# Reading an antibody interface with Drosophila LAMTOR3

The target was the Ragulator complex protein LAMTOR3 homolog from Drosophila melanogaster, and the binder was an antibody Fv.

Target sequence: MSDDIKKYLDGLLQKVSGLYVIQITDRDGVPLLRVSQEKNVDFALMPSFIPTFTTACDQASKLGLGRNKTIISMYSNYQVVQMNKLPLILTFVGAENCNTGHILALEHQVDGYLEDIKQAVTEA

Starting heavy-chain and light-chain sequences: VH: EVTLKESGPALVKPTQTLTLTCTFSGFDLSKNIFIAGWIRQPPGKALEWLANIYIGDWPVYNPSLKNRLTISKDTSKNQVVLTMTNMDPVDTATYYCARGPLLFLDVWGQGTMVTVSS VL: DIQMTQSPSSLSASVGDRVTITCLASEDIRNRLAWYQQKPGKAPKLLIYAADKLQSGVPSRFSGSGSGTDYTLTISSLQPEDFATYYCQQYYGYFWTFGGGTKVEIK

Predicted structure:
Amino acid sequence: MSDDIKKYLDGLLQKVSGLYVIQITDRDGVPLLRVSQEKNVDFALMPSFIPTFTTACDQASKLGLGRNKTIISMYSNYQVVQMNKLPLILTFVGAENCNTGHILALEHQVDGYLEDIKQAVTEA
Amino acid sequence: EVTLKESGPALVKPTQTLTLTCTFSGFDLSKNIFIAGWIRQPPGKALEWLANIYIGDWPVYNPSLKNRLTISKDTSKNQVVLTMTNMDPVDTATYYCARGPLLFLDVWGQGTMVTVSS
Amino acid sequence: DIQMTQSPSSLSASVGDRVTITCLASEDIRNRLAWYQQKPGKAPKLLIYAADKLQSGVPSRFSGSGSGTDYTLTISSLQPEDFATYYCQQYYGYFWTFGGGTKVEIK
């Protein structure tokens, strides 16, 4: 089970050129799962990383357009796609020129593997 | 029945590196969703959390022990390993490994006493 | 970093007494709190998780309550085997912390 989920997510990293990291946390940034293929993205391990997303998502939800579901942040050397899949947060980190549409398409491929994790987080 | 057993040296000299191994029985690390952690207890004192390791490659360390700790797992050997550098007599404690479902610890090893002295 | 303040540090009580131990978090930990029992020379044993959920195999005289920052472990009728030190531990934060412990002595 845990090695199967890891192997599947490692496969997703290979599908999208320039994708470095897939991370799964709860809404407060509590670590659950991480796969990576690039060592220079350890900034995504910082405790403040996911709570910053939660704050940004909450503020973006005040615009009268409903709950924000995804934030895409484009930086000089990276892009970060963070998806609100409560009770989980999905975070993707890639190169600045990684294809954003391919990252967004991964959402559906991850959903089926998260149910056991979602249930464990809810019951804790 | 799930059991955990800590192994490693009982005596370490100051400045040396401590390596502790936690071996799981009755629970397959490759097939289950879990967290594993290390906790220590100096004689007569409170429990102190040291580190967790999550699914994949996500270690988290007690910030007061910054850069001294490394936690890793080897699911093929059913083991979790803690390394702690630059040992000092104040690090004398019983060291426990523990595991649980994703957010808390429910099974502990019996502990191993590590004494740091010259 | 989330501090856990546990009180009292020790107490003495008679068999049959109701015992209450409190744990105060420095911020809202949203019920992500565990209680452990530790007998001398032994590893800690999980009693309560998620603030109020009883671990399998733990006697029903143990219960947990509280929310936000204030949490309580209650032993409804103290037994001789309940002589131990009790610890709370938060698992809400990125970094985990334990309370200082409460030593329960039987008169």
């Amino acid at each position: 089970m845990s090695d199967d989920i890891k192997k599947y997510l490692d496969g997703l990293l290979q599908k999208v050129s320039g994708l470095y990291v897939i991370q799964i946390t709860d809404r407060d940034g509590v670590p659950l799962l991480r796969v990576s293929q690039e060592k220079n993205v350890d900034f995504a391990l910082m405790p403040s990383f996911i709570p910053t997303f939660t704050t940004a998502c909450d503020q973006a939800s005040k615009l009268g357009l409903g709950r924000n579901k995804t934030i895409i942040s484009m930086y000089s050397n990276y892009q970060v796609v963070q998806m609100n899949k409560l009770p989980l947060i999905l975070t993707f980190v890639g190169a600045e020129n990684c294809n954003t549409g391919h990252i967004l398409a991964l959402e559906h491929q991850v959903d089926g593997y998260l149910e056991d994790i979602k249930q464990a987080v809810t019951e804790a | 029945e799930v059991t955990l057993k800590e192994s490693g040296p009982a005596l370490v000299k100051p400045t040396q590196t401590l390596t502790l191994t936690c071996t799981f029985s009755g629970f397959d690390l490759s097939k289950n969703i879990f967290i594993a952690g290390w906790i220590r207890q100096p004689p007569g004192k409170a429990l102190e959390w040291l580190a967790n390791i999550y699914i994949g490659d996500w270690p988290v360390y007690n910030p007061s022990l910054k850069n001294r700790l490394t936690i890793s797992k080897d699911t093929s050997k059913n083991q979790v390993v803690l390394t702690m550098t630059n040992m000092d007599p104040v690090d004398t404690a019983t060291y426990y490994c523990a595991r649980g479902p994703l957010l808390f610890l429910d099974v502990w090893g019996q502990g191993t006493m590590v004494t740091v002295s010259s | 970093d989330i501090q856990m303040t546990q009180s009292p540090s020790s107490l003495s009580a008679s068999v049959g007494d109701r015992v209450t131990i409190t744990c105060l978090a420095s911020e809202d930990i949203r019920n992500r709190l565990a209680w452990y029992q530790q007998k001398p020379g032994k590893a800690p044993k999980l009693l309560i998780y998620a603030a109020d959920k009883l671990q399998s195999g733990v006697p029903s005289r143990f219960s947990g309550s509280g929310s936000g920052t204030d949490y309580t472990l209650t032993i409804s009728s103290l037994q001789p085997e309940d002589f131990a030190t009790y610890y709370c531990q938060q698992y809400y934060g990125y970094f985990w912390t334990f309370g200082g412990g409460t030593k329960v002595e039987i008169k």

The site centred on target strand residues Q23–D26 and L32–R34 and the loop between them. It also took in L45, P47 and the helices at both ends of the target. Heavy-chain CDR-H2 paired with the L32–R34 backbone, CDR-H1 met the N-terminus, and CDR-H3 reached the C-terminal helix. Light-chain CDR-L3 lay against target D28, P31 and P47.

Numbering runs sequentially along each chain, rather than by an antibody scheme. All structures and outcomes here were computed, not measured. Each variant was built from and compared with the best design so far, called the reference.

## 1. Heavy-chain I35L + P101G

These replacements were predicted to compromise binding, so the starting design remained the reference. Neither position, in CDR-H1 and CDR-H3 respectively, touched the target steadily before or after. Exchanging proline for glycine frees the backbone and may have loosened CDR-H3, where heavy-chain L102 lost target I117, but this variant could not separate the two replacements.

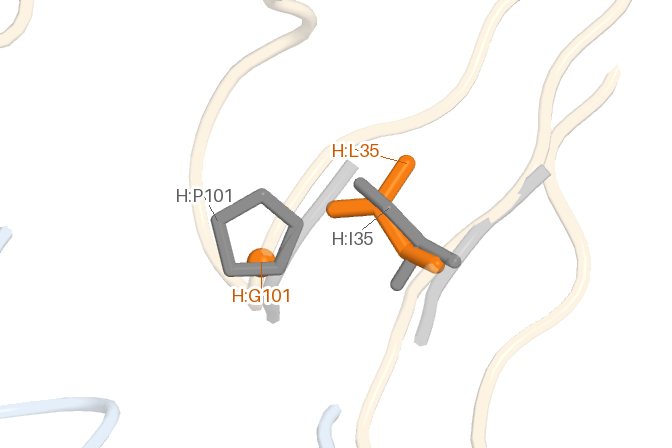
Heavy-chain I35L + P101G, with old side chains gray and new ones orange; target residues, blue in close-ups, were too distant to draw. These views use one predicted model apiece and draw its polar contacts as dashes; the text follows the consensus of the predictions, so the two can differ.

## 2. Heavy-chain Y54V

In predicted binding, Y54V underperformed the reference. Valine still touched target P31 and L32 from CDR-H2, as tyrosine had. However, neighbouring heavy-chain I55 lost its backbone hydrogen bond to target L32, and light-chain R32 lost its salt bridge to target D26. The ring may have helped position the surrounding interface.

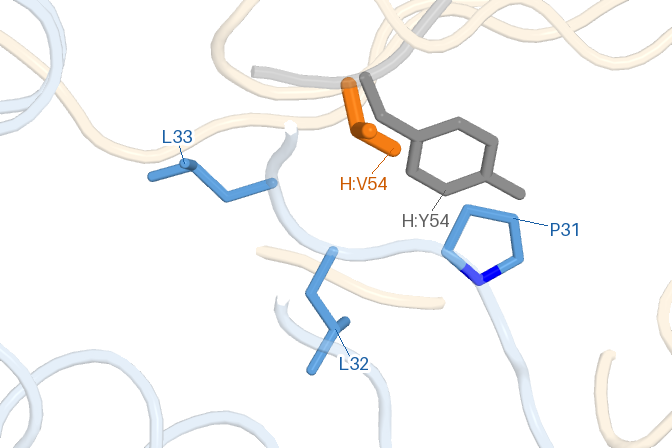
Heavy-chain Y54V beside target P31, L32 and L33.

## 3. Heavy-chain S30N

The S30N variant was modelled to bind about as tightly as the reference and was not kept. In CDR-H1, serine had rested against target D3 and formed a backbone hydrogen bond with it, whereas asparagine only grazed it. Heavy-chain K31 took over both interactions, which may have offset the loss.

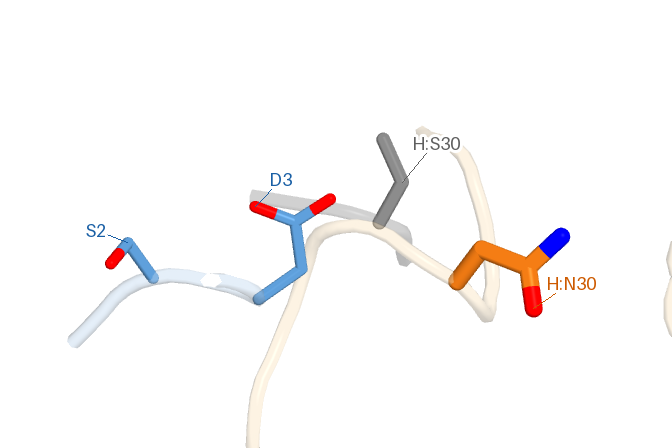
Heavy-chain S30N with target S2 and D3.

## 4. Heavy-chain W58D

According to the prediction, W58D made the binder far worse at holding the target. This CDR-H2 tryptophan had spread across target Q23, T25, P31, L33, R34 and L45. With aspartate, the binder could not be placed reliably. A small, charged side chain presumably could not replace the broad surface that the indole ring buried.

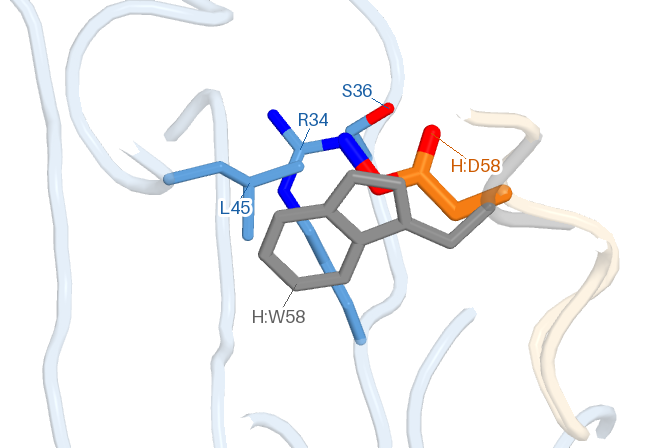
Heavy-chain W58D with target R34, S36 and L45, the old binder superimposed on the new pose.

## 5. Heavy-chain L102V

Set against the reference, L102V was a roughly equivalent binder in the prediction and was not adopted. The CDR-H3 leucine had contacted target L32, I117 and A120; valine exchanged I117 for V121. This hydrophobic patch seemed to accommodate either aliphatic shape.

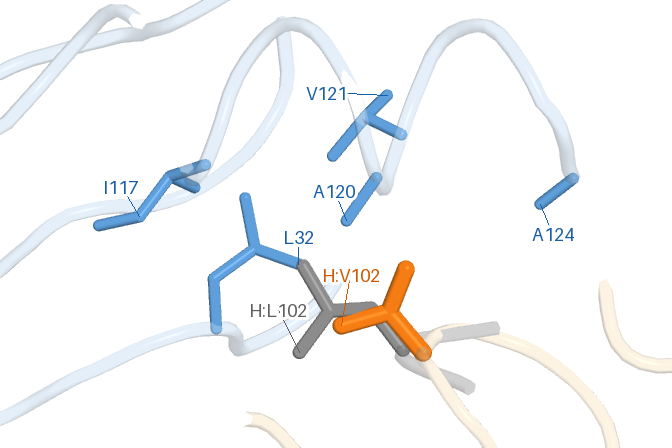
Heavy-chain L102V among target L32, I117, A120, V121 and A124.

## 6. Heavy-chain D57S

The D57S variant was expected to bind far less avidly than the reference. In CDR-H2, aspartate had made a salt bridge and a backbone hydrogen bond with target R34, plus a hydrogen bond to target S36. Serine is shorter and uncharged, so it may have failed to secure this region, although the resulting pose was too uncertain to interpret.

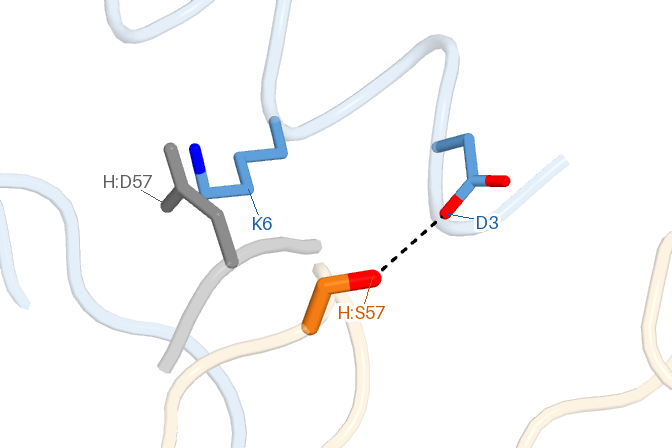
Heavy-chain D57S with target D3 and K6, the old binder superimposed on the new pose.

## 7. Heavy-chain N32Q + L102W

With these replacements, predicted binding was essentially untouched, and the reference stayed. The CDR-H1 asparagine had formed a backbone hydrogen bond to target S2, which glutamine merely brushed. Tryptophan kept target L32, traded I117 and A120 for D26, V30 and V121, and hydrogen-bonded to the P31 backbone. There was apparently room for a large ring, though opposing effects could have cancelled.

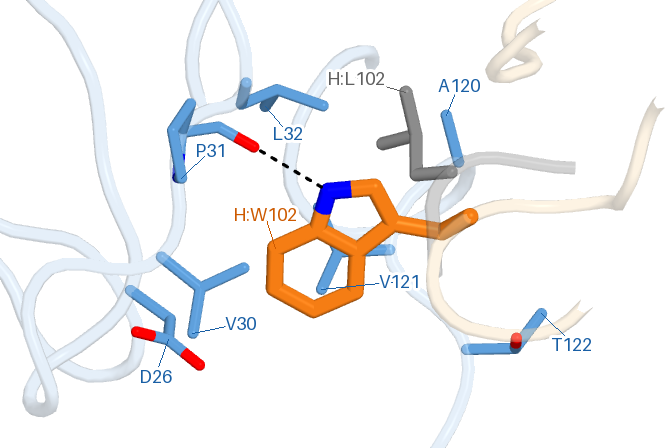
Heavy-chain L102W with nearby target residues, including D26, V30, P31, L32 and V121.

## 8. Heavy-chain L103R

The L103R replacement fell short of the reference in computed binding. The CDR-H3 leucine had nestled against target V30, V121 and A124, while arginine instead formed a salt bridge with target D26. The new charge pair probably did not repay the lost hydrophobic packing and the cost of stripping water from arginine.

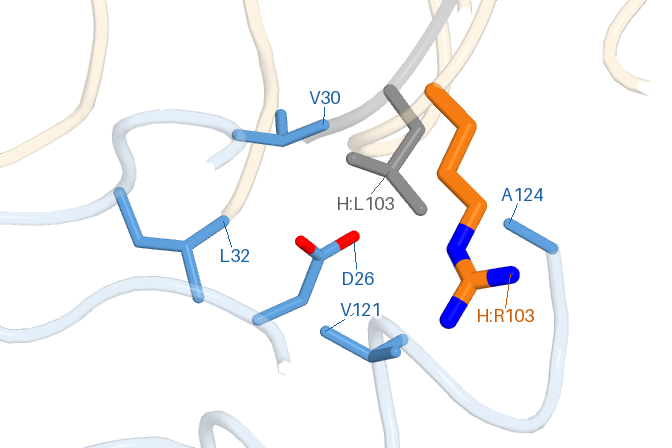
Heavy-chain L103R with target D26, V30, L32, V121 and A124.

## 9. Light-chain Y49R

The modelled Y49R complex was about as tight as that of the reference, which was retained. This framework tyrosine had scarcely reached target E123, whereas arginine hydrogen-bonded to its backbone. Meanwhile, light-chain R32 lost its salt bridge with target D26, and heavy-chain L29 and N32 lost their bonds to target S2, perhaps cancelling the gain.

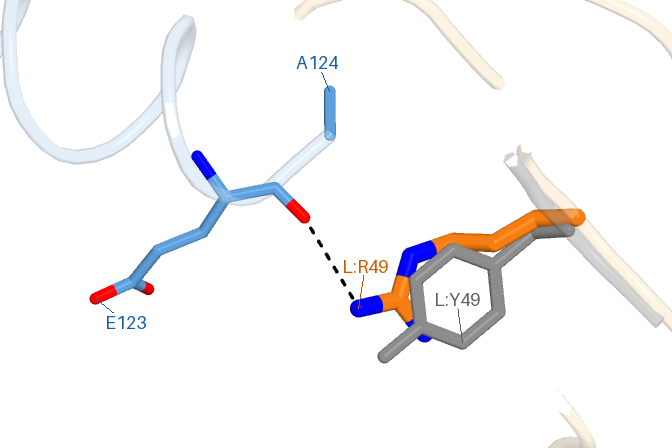
Light-chain Y49R beside target E123 and A124.

## 10. Heavy-chain I33G + L102V

This pair left the binder slightly worse at holding the target, according to the prediction. The CDR-H1 isoleucine had leaned on target I5, but glycine only skimmed M1 and D3. Valine kept target A120 and exchanged L32 and I117 for M1. Because L102V alone had been neutral, the likelier cause was glycine's missing side chain or added flexibility.

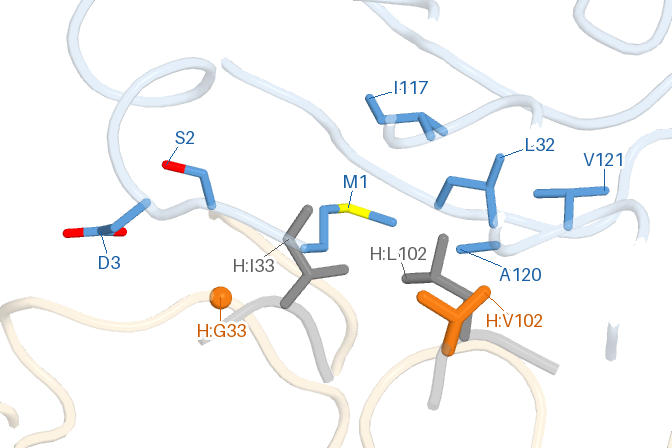
Heavy-chain I33G + L102V with target M1, S2, D3, L32, I117, A120 and V121.

## 11. Heavy-chain L29F + F104W

Compared with the reference, this variant was a far weaker predicted binder. In CDR-H1, L29 had offered a backbone hydrogen bond to target S2; in CDR-H3, F104 had rested on target A124. No dependable binding arrangement emerged afterwards. Both replacements added bulk and might have distorted their loops, but neither was tested alone.

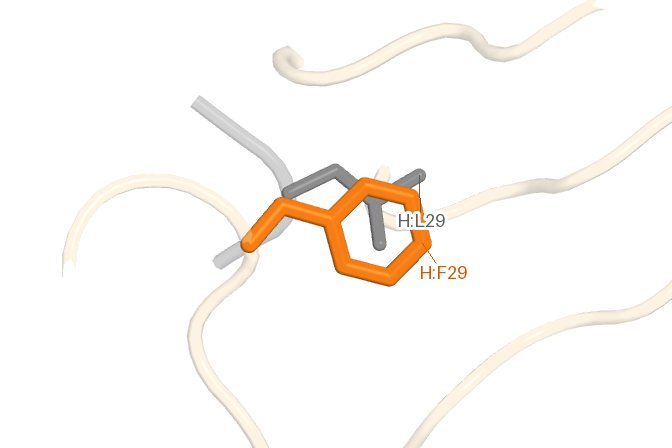
Heavy-chain L29F, with no target residue near enough to draw.

## 12. Heavy-chain Y54L

The Y54L variant was predicted to bind far less avidly than the reference. Tyrosine had lain against target P31 and L32, whereas leucine gave no trustworthy pose. Together with Y54V, this suggested that hydrophobicity alone was insufficient, consistent with the way flat aromatic rings pack against proline. The contacts did not explain why leucine fared worse than valine.

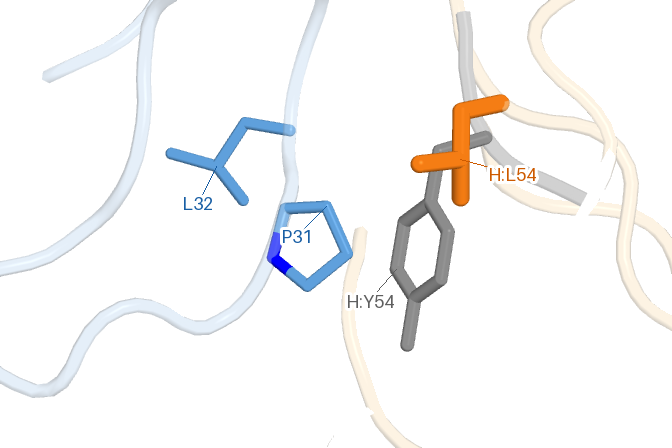
Heavy-chain Y54L beside target P31 and L32.

## 13. Heavy-chain I55L

Making I55L improved predicted binding, and this variant became the reference. Both residues formed backbone hydrogen bonds from CDR-H2 to target L32 and R34, and both sat against target L33. The contacts therefore did not explain the gain. Leucine branches farther from the backbone and may simply have fitted more comfortably.

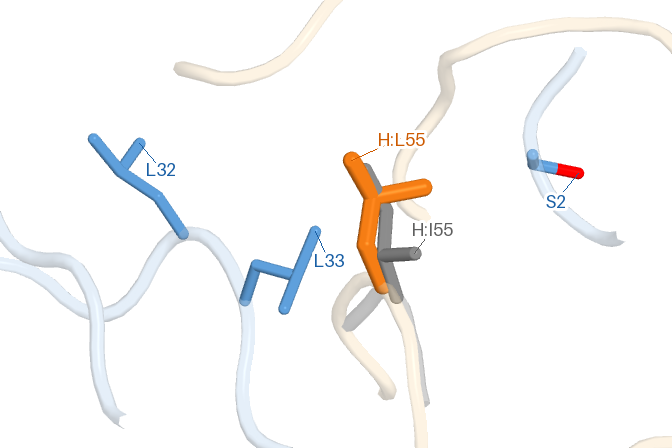
Heavy-chain I55L with target S2, L32 and L33.

## 14. Heavy-chain I35L

In the prediction, I35L slightly outperformed the reference and was carried forward alongside heavy-chain I55L. Neither side chain made lasting target contact, and heavy-chain I33 lost target I5, so any benefit was probably indirect, perhaps through packing beneath CDR-H1. This pointed to P101G as the liability in variant 1, although the backgrounds differed.

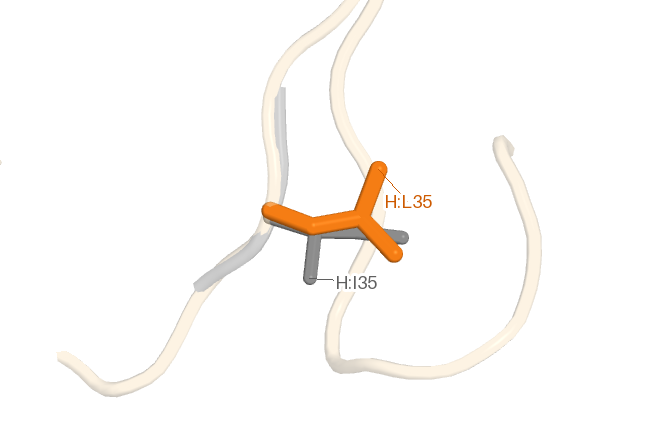
Heavy-chain I35L, with no target residue close enough to show.

## 15. Heavy-chain L102V

On this background, L102V was computed to bind about as tightly as the reference and was not kept. Valine preserved leucine's contacts with target L32 and A120 and added V121, while heavy-chain L103 lost target V121 and A124. Packing appeared to be redistributed between neighbours without a net gain.

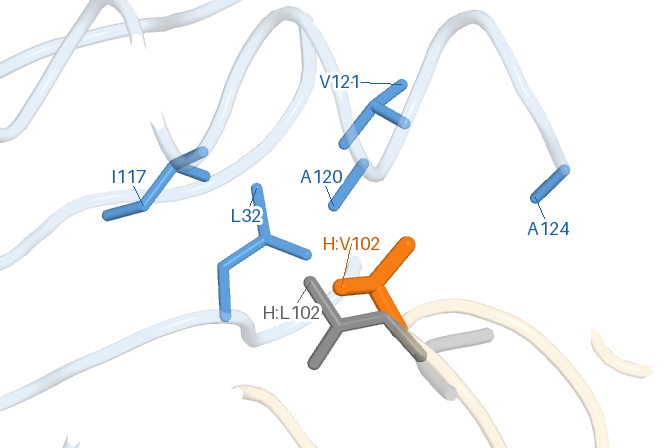
Heavy-chain L102V with target L32, I117, A120, V121 and A124.

## 16. Heavy-chain D28S + light-chain Y92F

The prediction made this variant slightly better at holding the target, and both replacements were kept. Heavy-chain position 28, in CDR-H1, had no persistent target contact either way, although nearby heavy-chain S30 gained a backbone hydrogen bond with target M1. In CDR-L3, phenylalanine lay against target D28 as tyrosine had, suggesting that this contact did not need the hydroxyl. Neither replacement could be credited separately.

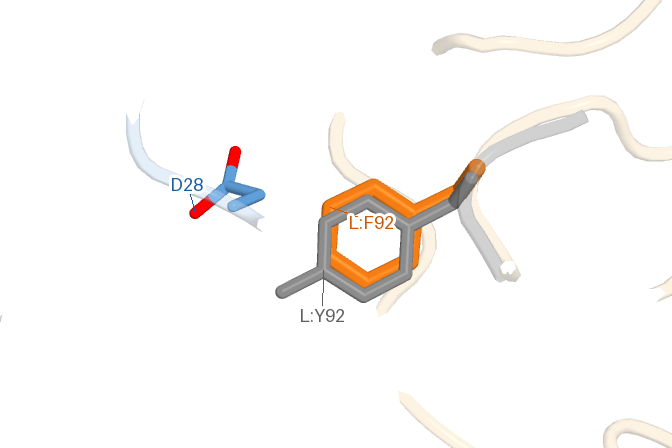
Light-chain Y92F beside target D28.

## The resulting design

The best design combined heavy-chain D28S + I35L + I55L with light-chain Y92F. Its predicted binding was far better than that of the starting design, and its interface was modelled with confidence.

Final sequences: VH: EVTLKESGPALVKPTQTLTLTCTFSGFSLSKNIFLAGWIRQPPGKALEWLANIYLGDWPVYNPSLKNRLTISKDTSKNQVVLTMTNMDPVDTATYYCARGPLLFLDVWGQGTMVTVSS VL: DIQMTQSPSSLSASVGDRVTITCLASEDIRNRLAWYQQKPGKAPKLLIYAADKLQSGVPSRFSGSGSGTDYTLTISSLQPEDFATYYCQQYFGYFWTFGGGTKVEIK

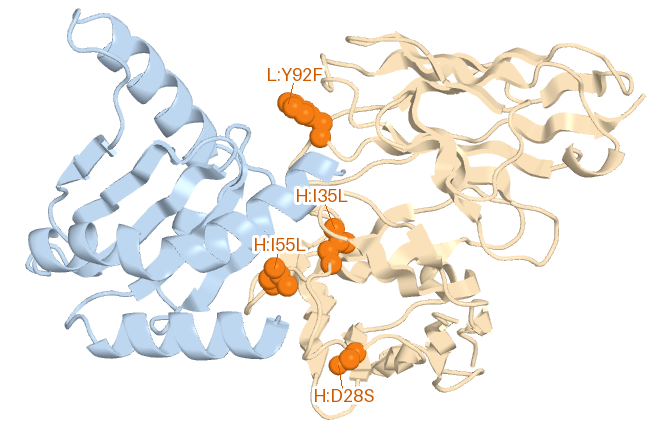
The whole final complex, with the target pale blue, the binder pale orange and side chains differing from the start shown as orange spheres.

## What this target wanted from a binder

The predictions favored a CDR-H2 paired with the target's L32–R34 backbone. On the heavy chain, that meant aromatic Y54 against target P31, leucine at position 55, and the broad ring of W58 across the strands. Heavy-chain D57 was also strongly preferred to serine, although only its backbone bond persisted in the final model, leaving the role of its charge uncertain.

Near the target's C-terminal helix, the predictions favored hydrophobic residues at heavy-chain positions 102–104, with latitude in size at 102. Heavy-chain I33 and the CDR-H1 backbone held the target's N-terminus. In the final model, light-chain R30 and R32 paired with target D28 and D26 respectively, while aromatic light-chain F92, Y94 and F95 covered the target's loops.

The changes to avoid, on these predictions, were aliphatic replacements for heavy-chain Y54, a small acid in place of W58, and trading the packing of L103 for a salt bridge. Glycine in the heavy-chain loops and extra bulk at heavy-chain positions 29 and 104 were also suspect, though tested only in combinations. The predictions instead favored modest replacements that preserved the central contacts.